The target is large ribosomal subunit protein bL21 from a Planctomycetota bacterium.

Target sequence: MYAVVVDGNKQFVVKAGDVVELDLRHLEPESKLELDRVLLLSNDGKVTIGQPVVAGAKVLATLLEITSEKTRIMKYRRRKNYIRRKGHRQYFSKVRIDEIVVPVA

Starting nanobody, numbered sequentially along its chain: QVKLEESGGGLVQAGGSLRLSCAASGRTDGILFMGWFRQTPGKERELVAAIEWRYGSPHYADSVKGRFTISRDNAKSTVYLQMNSLKPEDTAVYYCAAFSEYYPEAYWGPGTQVTVSS

Here is the predicted structure of the unmutated complex.
């Protein structure tokens, strides 16, 4: 079973047990969260497509940690008139997918 | 990694037809499904049609059902969207998307404009 969810401006395919990096949330580790914008569900080839979302569907997750990624600026050999630019860090919420909740028929 | 390239957009009069193509290249062996989204300015991308890769089953948003047909050519890793009976409301940028078991974020094409004049 998998679901397609929206988080921020991105779309993710997820299943229970997955670890994914989502938009940063200001939550403590082990906080519970819900992703309620489900675009598509698939269960053993039975697909439900959202109109535009699958009503009553949600994905339950647990915050594990805050992670980061930095944009690297390559260090160049010093030359006349070159200036190094400093790097930037982008932060994410690393979560574990606990359960995909299907709507009651 | 999956790379998507769309083609086939353009300007068409209401009631007309267009066919969109999307070719996937790279690591296509893990594709779960491919589909088409559309977006108008100021709105989020809307899933229009999807084809599930294991069984080849098509799925449609209600707004296009009966007018649009999604199909695939497995040999070329290509999906098509046949758009018939086009309405001005179908005017949008159409994006091809792929979802793979190997990476949770969606893969996107650059988008192709479809404009339906009244």
């Amino acid at each position: 079973m998998y679901a397609v969810v929206v988080d921020g401006n991105k779309q993710f395919v997820v299943k229970a047990g997955d670890v994914v990096e989502l938009d940063l949330r200001h939550l403590e580790p082990e906080s519970k969260l819900e992703l309620d914008r489900v675009l598509l569900l698939s269960n053993d080839g039975k697909v439900t497509i959202g109109q535009p979302v699958v009503a009553g569907a949600k994905v339950l997750a647990t915050l594990l940690e805050i992670t980061s990624e930095k944009t690297r600026i390559m260090k160049y050999r010093r030359r006349k008139n070159y200036i190094r630019r400093k790097g930037h860090r982008q932060y994410f919420s690393k979560v574990r997918i606990d359960e995909i909740v299907v709507p009651v028929a | 990694q999956v790379k998507l390239e769309e083609s086939g957009g353009g300007l068409v009069q209401a009631g007309g037809s267009l066919r969109l193509s999307c070719a996937a290249s790279g690591r296509t062996d893990g594709i779960l499904f491919m589909g088409w989204f559309r977006q108008t300015p100021g709105k989020e991308r809307e899933l229009v049609a999807a084809i599930e890769w294991r069984y080849g089953s098509p799925h449609y948003a209600d707004s296009v059902k009966g007018r649009f047909t999604i199909s695939r050519d497995n040999a070329k890793s290509t999906v098509y969207l046949q758009m018939n009976s086009l309405k001005p409301e179908d005017t949008a940028v159409y994006y091809c998307a792929a979802f793979s078991e190997y990476y949770p974020e969606a893969y996107w094409g650059p988008g192709t404009q479809v404009t339906v004049s009244s």

All structures and binding effects here are computed, not measured.

## Trial 1: F99L

Introduced into the binder, F99L gives a far lower predicted affinity. In the parent, Phe99 of the CDR3 loop rests against the target's Val4, Gln11 and Val13. With leucine, no reliable binding pose emerges. Leucine is still hydrophobic, so this strand surface probably needs the breadth of an aromatic ring.

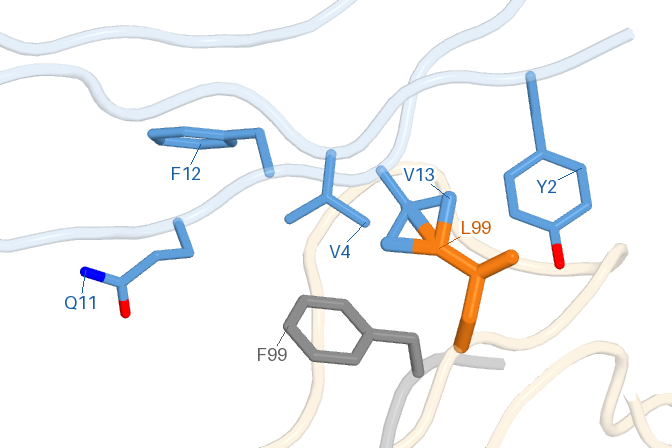
F99L near target Val4, Gln11 and Val13, with the old side chain gray, the new one orange and target residues blue. Only one of the repeated predictions is pictured each time, with dashes for its possible hydrogen bonds; the text counts only contacts that most of the models share.

## Trial 2: P104T

With P104T, the binder is predicted to hold the target more loosely. Pro104, also in CDR3, makes a backbone-to-backbone hydrogen bond with target Val13 and lies against Val20. Threonine keeps both and adds nothing. Elsewhere, binder Tyr55 loses touch with target Gly45, but the contacts give no clear cause for the drop.

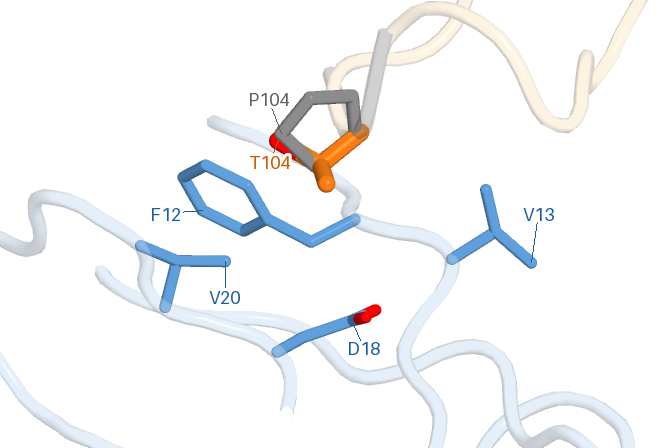
P104T beside target Val13, Asp18 and Val20.

## Trial 3: H59K

If we introduce H59K, we see essentially steady predicted binding. His59 in CDR2 sits against target Val47 and Ile49. Lysine keeps both contacts, plausibly through its long carbon chain, and hydrogen-bonds to the Val47 backbone. Binder Glu52 also gains a hydrogen bond to target Ser42. The extra bonds bring no clear benefit, and His59 stays.

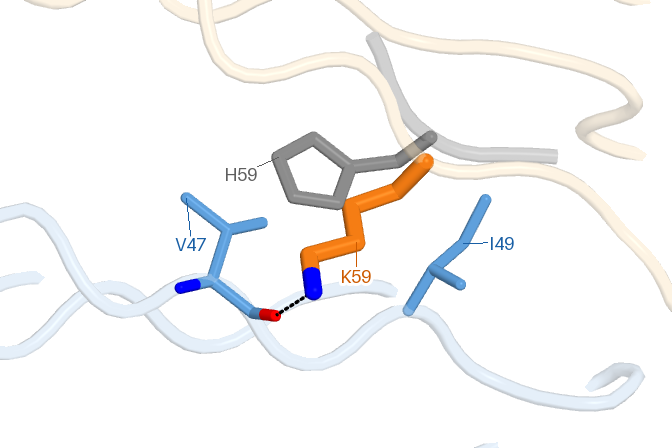
H59K with target Val47 and Ile49.

## Trial 4: E105I

E105I sharply reduces the computed affinity. The parent's Glu105, in CDR3, lies against target Lys10 and Phe12 and forms a salt bridge with the lysine. Isoleucine cannot pair with that positive charge, which may be why the variant has no convincing pose.

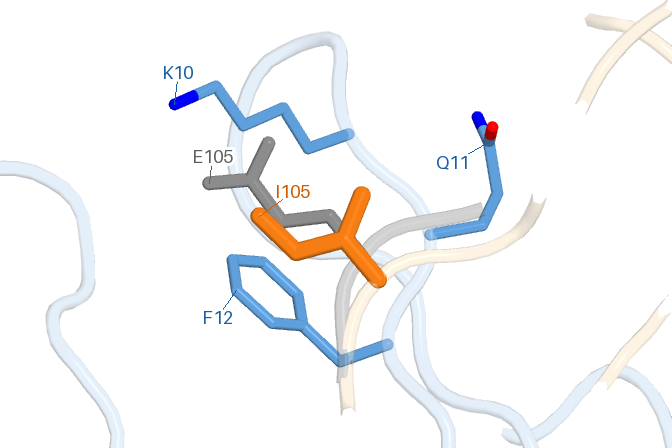
E105I near target Lys10, Gln11 and Phe12.

## Trial 5: L32I

The L32I binder is predicted to bind more loosely than the parent. Leu32 in CDR1 touches both Tyr2 and Val13 of the target, while isoleucine reaches only Val13. The contact between binder Tyr55 and target Gly45 also goes. These side chains are the same size, so the position of the branch seems to matter.

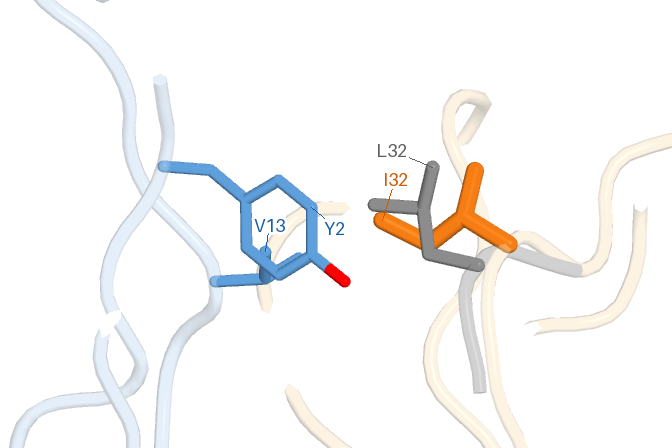
L32I beside target Tyr2 and Val13.

## Trial 6: L32Y

If we try L32Y, we get looser modelled binding. Tyrosine keeps leucine's contacts with target Tyr2 and Val13 and adds a hydrogen bond to Lys15, while binder Tyr55 again leaves target Gly45. The new bond is not enough, perhaps because a bulky ring fits this spot less comfortably than leucine.

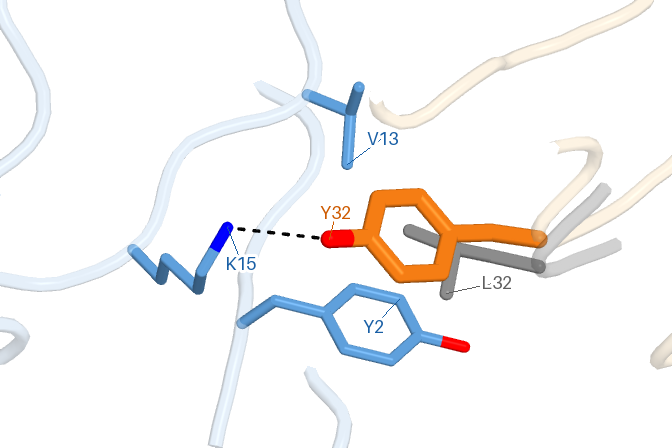
L32Y with target Tyr2, Val13 and Lys15.

## Trial 7: L32V

Putting L32V into the binder gives a much weaker predicted affinity, and no dependable pose. Valine branches next to the backbone, as isoleucine does, and is a carbon shorter. It probably lacks the reach that lets the parent's leucine touch target Tyr2 and Val13.

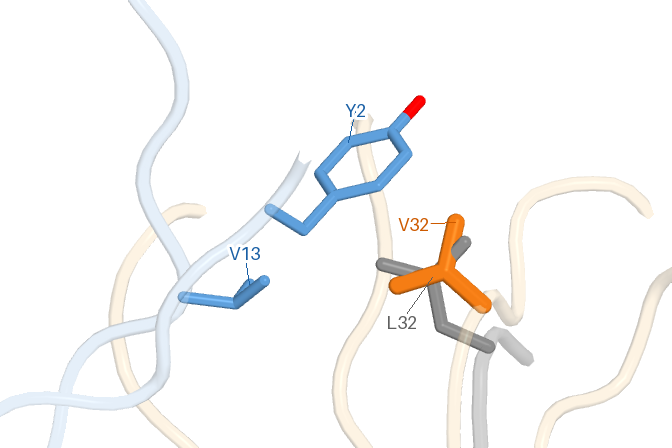
L32V near target Tyr2 and Val13.

## Trial 8: F99N

With F99N, binding is expected to be far looser. Asparagine puts a small polar amide where the ring covered target Val4, Gln11 and Val13, and the complex cannot be modelled with confidence. An amide is likely a poor partner for the two valines, whose side chains cannot hydrogen-bond.

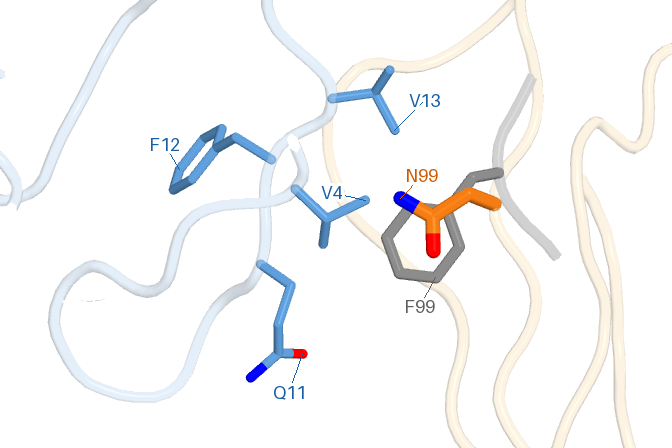
F99N near target Val4, Gln11 and Val13.

## Trial 9: E105H

If we introduce E105H, predicted binding falls steeply and no trustworthy pose remains. Histidine is polar and could in principle lie against target Phe12, but it has no negative charge to offer Lys10. Taken with the isoleucine result, this suggests that glutamate's salt bridge is what counts.

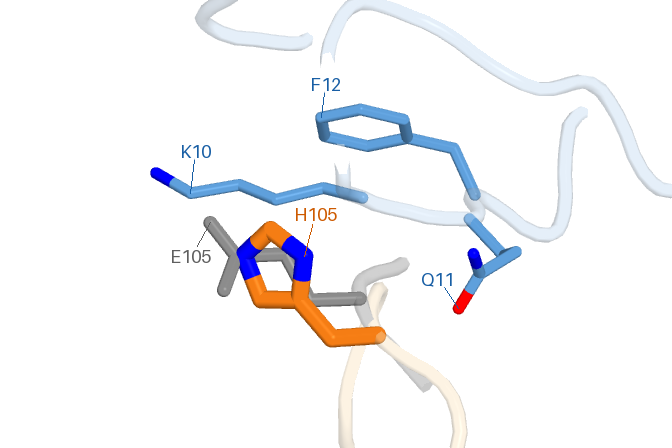
E105H near target Lys10, Gln11 and Phe12.

## Trial 10: L32S

L32S leaves the computed affinity far below the parent's, with the binder's placement uncertain. Small, polar serine offers little to replace leucine's packing against target Tyr2 and Val13. The position appears to want a hydrophobic side chain of leucine's length and shape.

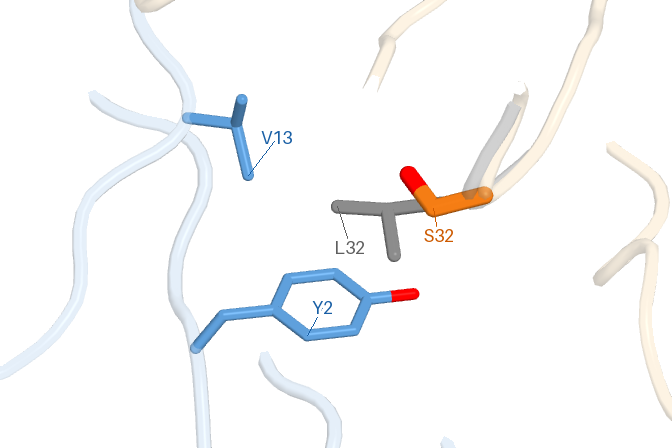
L32S, laid onto the earlier design's pose, near target Tyr2 and Val13.

## Trial 11: F99S

The F99S binder is predicted to bind much more loosely. Serine removes nearly all of the side chain that covered target Val4, Gln11 and Val13, and no credible pose is found. Leucine, asparagine and serine differ in polarity yet share this result, pointing to the ring itself.

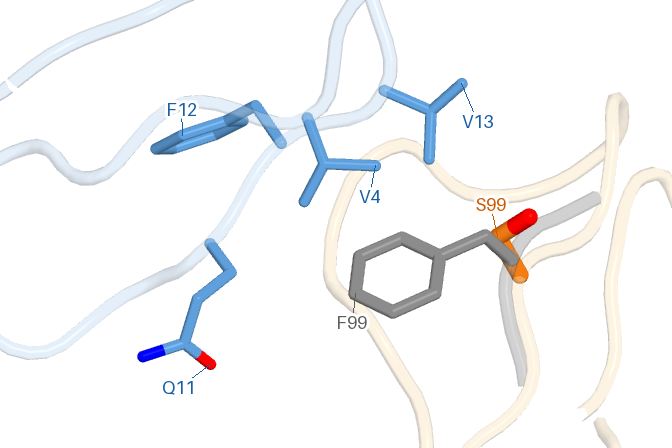
F99S near target Val4, Gln11 and Val13.

## Trial 12: F33Y

If we make F33Y, we see far looser predicted binding. Phe33 in CDR1 nestles against target Tyr2, Val4 and Leu40. Tyrosine adds only a hydroxyl, yet the variant has no reliable pose. That group may crowd this largely hydrophobic patch, or be buried without a hydrogen-bonding partner.

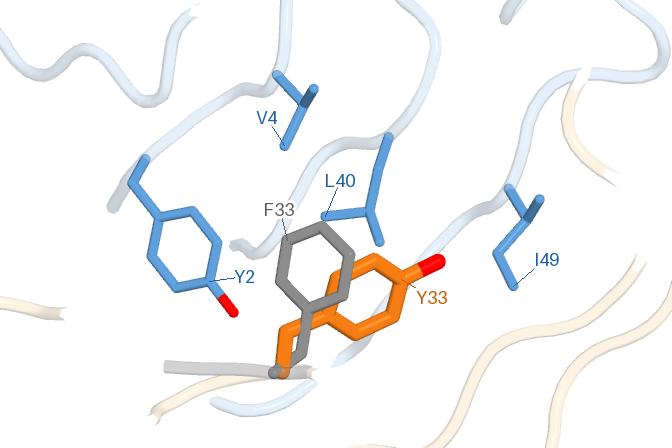
F33Y near target Tyr2, Val4, Leu40 and Ile49.

## Trial 13: P104Y

Introduced into the binder, P104Y gives an improved predicted affinity. Tyrosine retains proline's backbone bond with target Val13 and its contact with Val20. It also packs against Phe12 and hydrogen-bonds to the backbone of Glu21, and either addition could help. Binder Tyr55 lets go of target Gly45 here too, so that contact looks dispensable. This design becomes the parent.

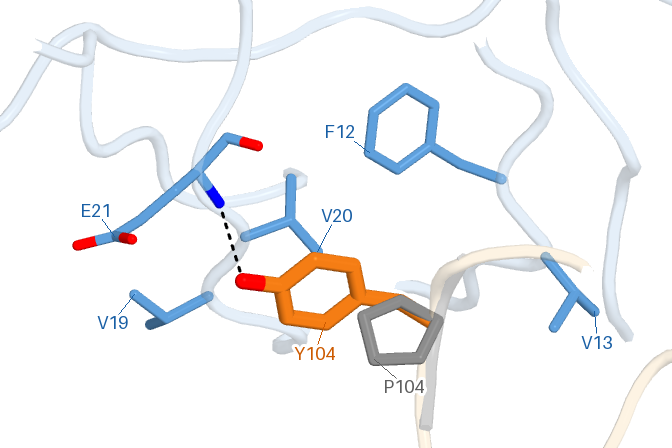
P104Y with target Phe12, Val13, Val20 and Glu21.

## Trial 14: Y104G

With Y104G, the new parent's modelled binding becomes much looser, and no convincing pose survives. Glycine has no side chain to meet target Phe12, Val20 or Glu21. Its flexibility may also unsettle the stretch of CDR3 backbone that pairs with target Val13.

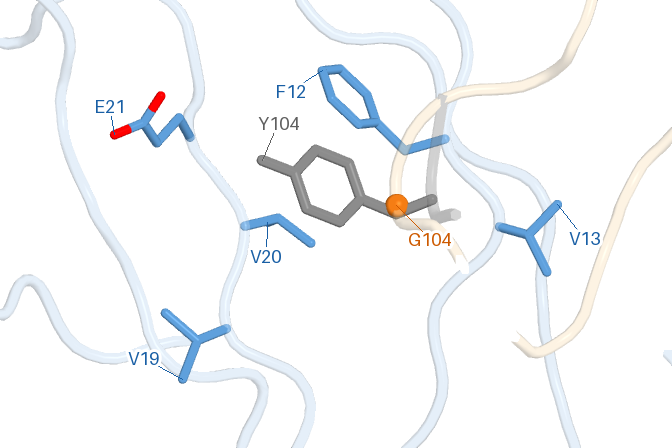
Y104G near target Phe12, Val13, Val20 and Glu21.

## Trial 15: S100T

If we introduce S100T, we see tighter predicted binding. Serine and threonine at this CDR3 position both only graze target Val13, and binder Ala106 stops packing against target Gln11. The contacts do not explain the gain, though the branched threonine might steady the loop. Thr100 joins Tyr104 in the parent.

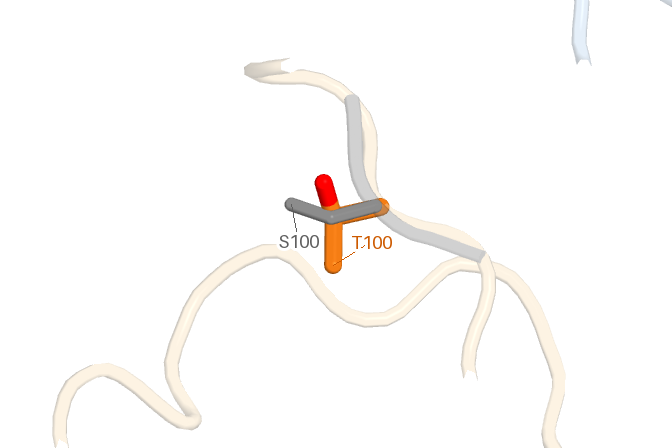
S100T, with no target residue close enough to be drawn.

## Trial 16: E52H

E52H brings a large drop in computed affinity. Glu52 in CDR2 rests against target Val47, whereas histidine only brushes Val47 and Tyr2. Binder Phe33 trades its contact with target Val4 for one with Val47, and binder Ala106 regains its packing on target Gln11. Histidine may do its harm by disturbing the hydrophobic fit around Phe33.

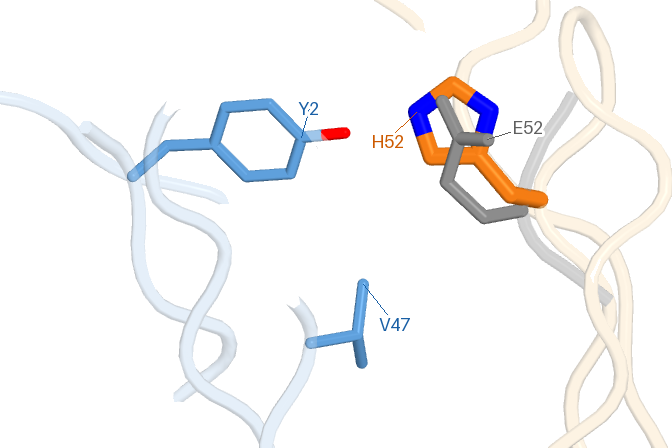
E52H beside target Tyr2 and Val47.

## Trial 17: A106S

The A106S binder is predicted to bind far more loosely, with no dependable pose. Ala106 in CDR3 makes a backbone-to-backbone hydrogen bond with target Gln11. Serine could make the same bond, so the contacts offer no direct explanation. Its hydroxyl might disturb the local loop shape.

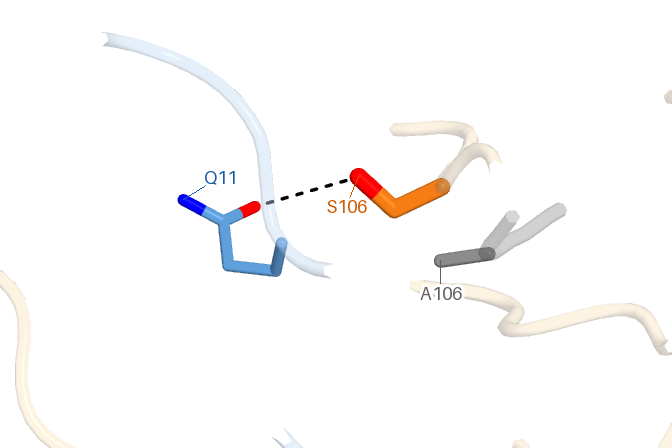
A106S near target Gln11.

## Trial 18: Y104F

If we try Y104F, modelled binding loosens. Phenylalanine keeps the packing against target Phe12 and Val20 and the backbone bond with Val13. Only the hydrogen bond to the Glu21 backbone disappears. Because the edit removes just the hydroxyl, that polar contact probably supplies part of tyrosine's advantage.

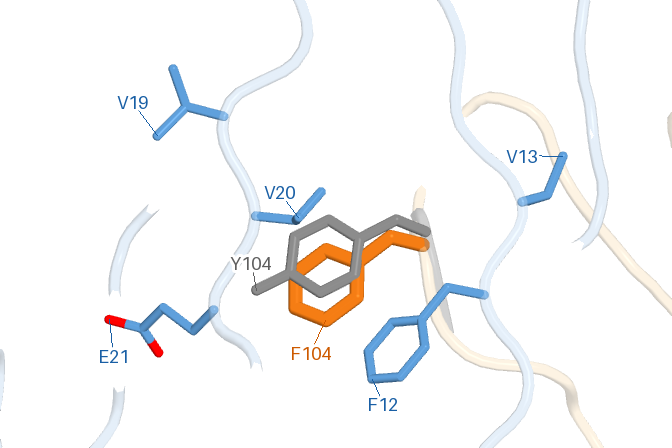
Y104F with target Phe12, Val13, Val20 and Glu21.

## Trial 19: Y104N

Introduced into the binder, Y104N gives a higher predicted affinity. Asparagine gives up tyrosine's contacts with target Phe12 and Glu21, but keeps the backbone pairing with Val13 and the packing on Val20. Its amide adds hydrogen bonds to the Val13 backbone and to Asp18.

Well-placed polar contacts therefore seem to matter more here than bulk. Polarity alone is not enough, since threonine made no such bonds. Asn104 is carried forward.

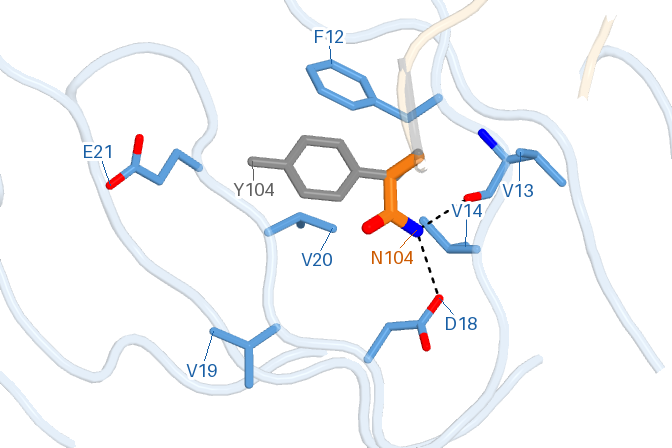
Y104N with target Phe12, Val13, Asp18 and Val20.

## What the target wants

The best design carries S100T and P104N. It has a confidently modelled interface and is predicted to bind far better than the starting nanobody.

Final sequence: QVKLEESGGGLVQAGGSLRLSCAASGRTDGILFMGWFRQTPGKERELVAAIEWRYGSPHYADSVKGRFTISRDNAKSTVYLQMNSLKPEDTAVYYCAAFTEYYNEAYWGPGTQVTVSS

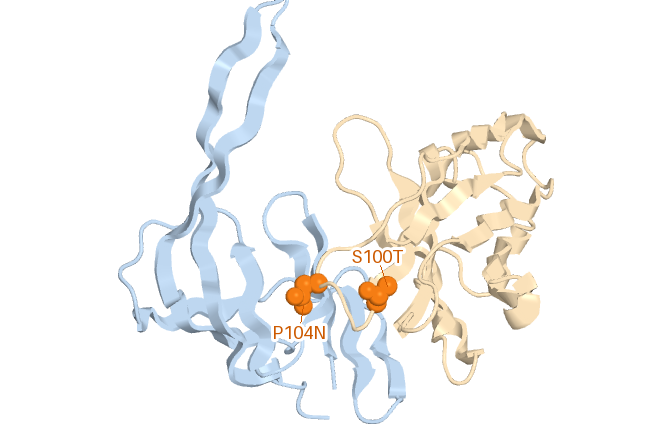
The whole final complex, with the target pale blue, the binder pale orange and side chains that differ from the start as orange spheres.

The predictions favor a closely fitted hydrophobic center. That means phenylalanine at binder position 99 over target Val4, Gln11 and Val13, and another at 33 against Tyr2, Val4 and Leu40. Leucine is preferred at 32, where it now touches only target Tyr2.

Along the target strand from Lys10 to Val13, they favor polar pairing with CDR3. Glu105 supplies a negative charge for Lys10, Ala106 bonds backbone to backbone with Gln11, and Asn104 bonds to Val13 and nearby Asp18. Threonine is preferred over serine at 100, and glutamate over histidine at 52, while 59 accepts histidine or lysine.

The binder's framework completes the interface, though no trial tests it. Phe37 and Leu47 meet target Leu39 and Ile49, respectively, and Glu44 pairs with target Arg37. Tyr60 and Asp62 bond to target Gln51, and Trp108 to target Gln11.

The predictions argue against shrinking the side chain at 32 or 99, adding a hydroxyl at 33 or 106, removing the charge at 105, or placing glycine at 104. An extra hydrogen bond is no guarantee either: it accompanies predicted gains at 104, but none at 32 or 59.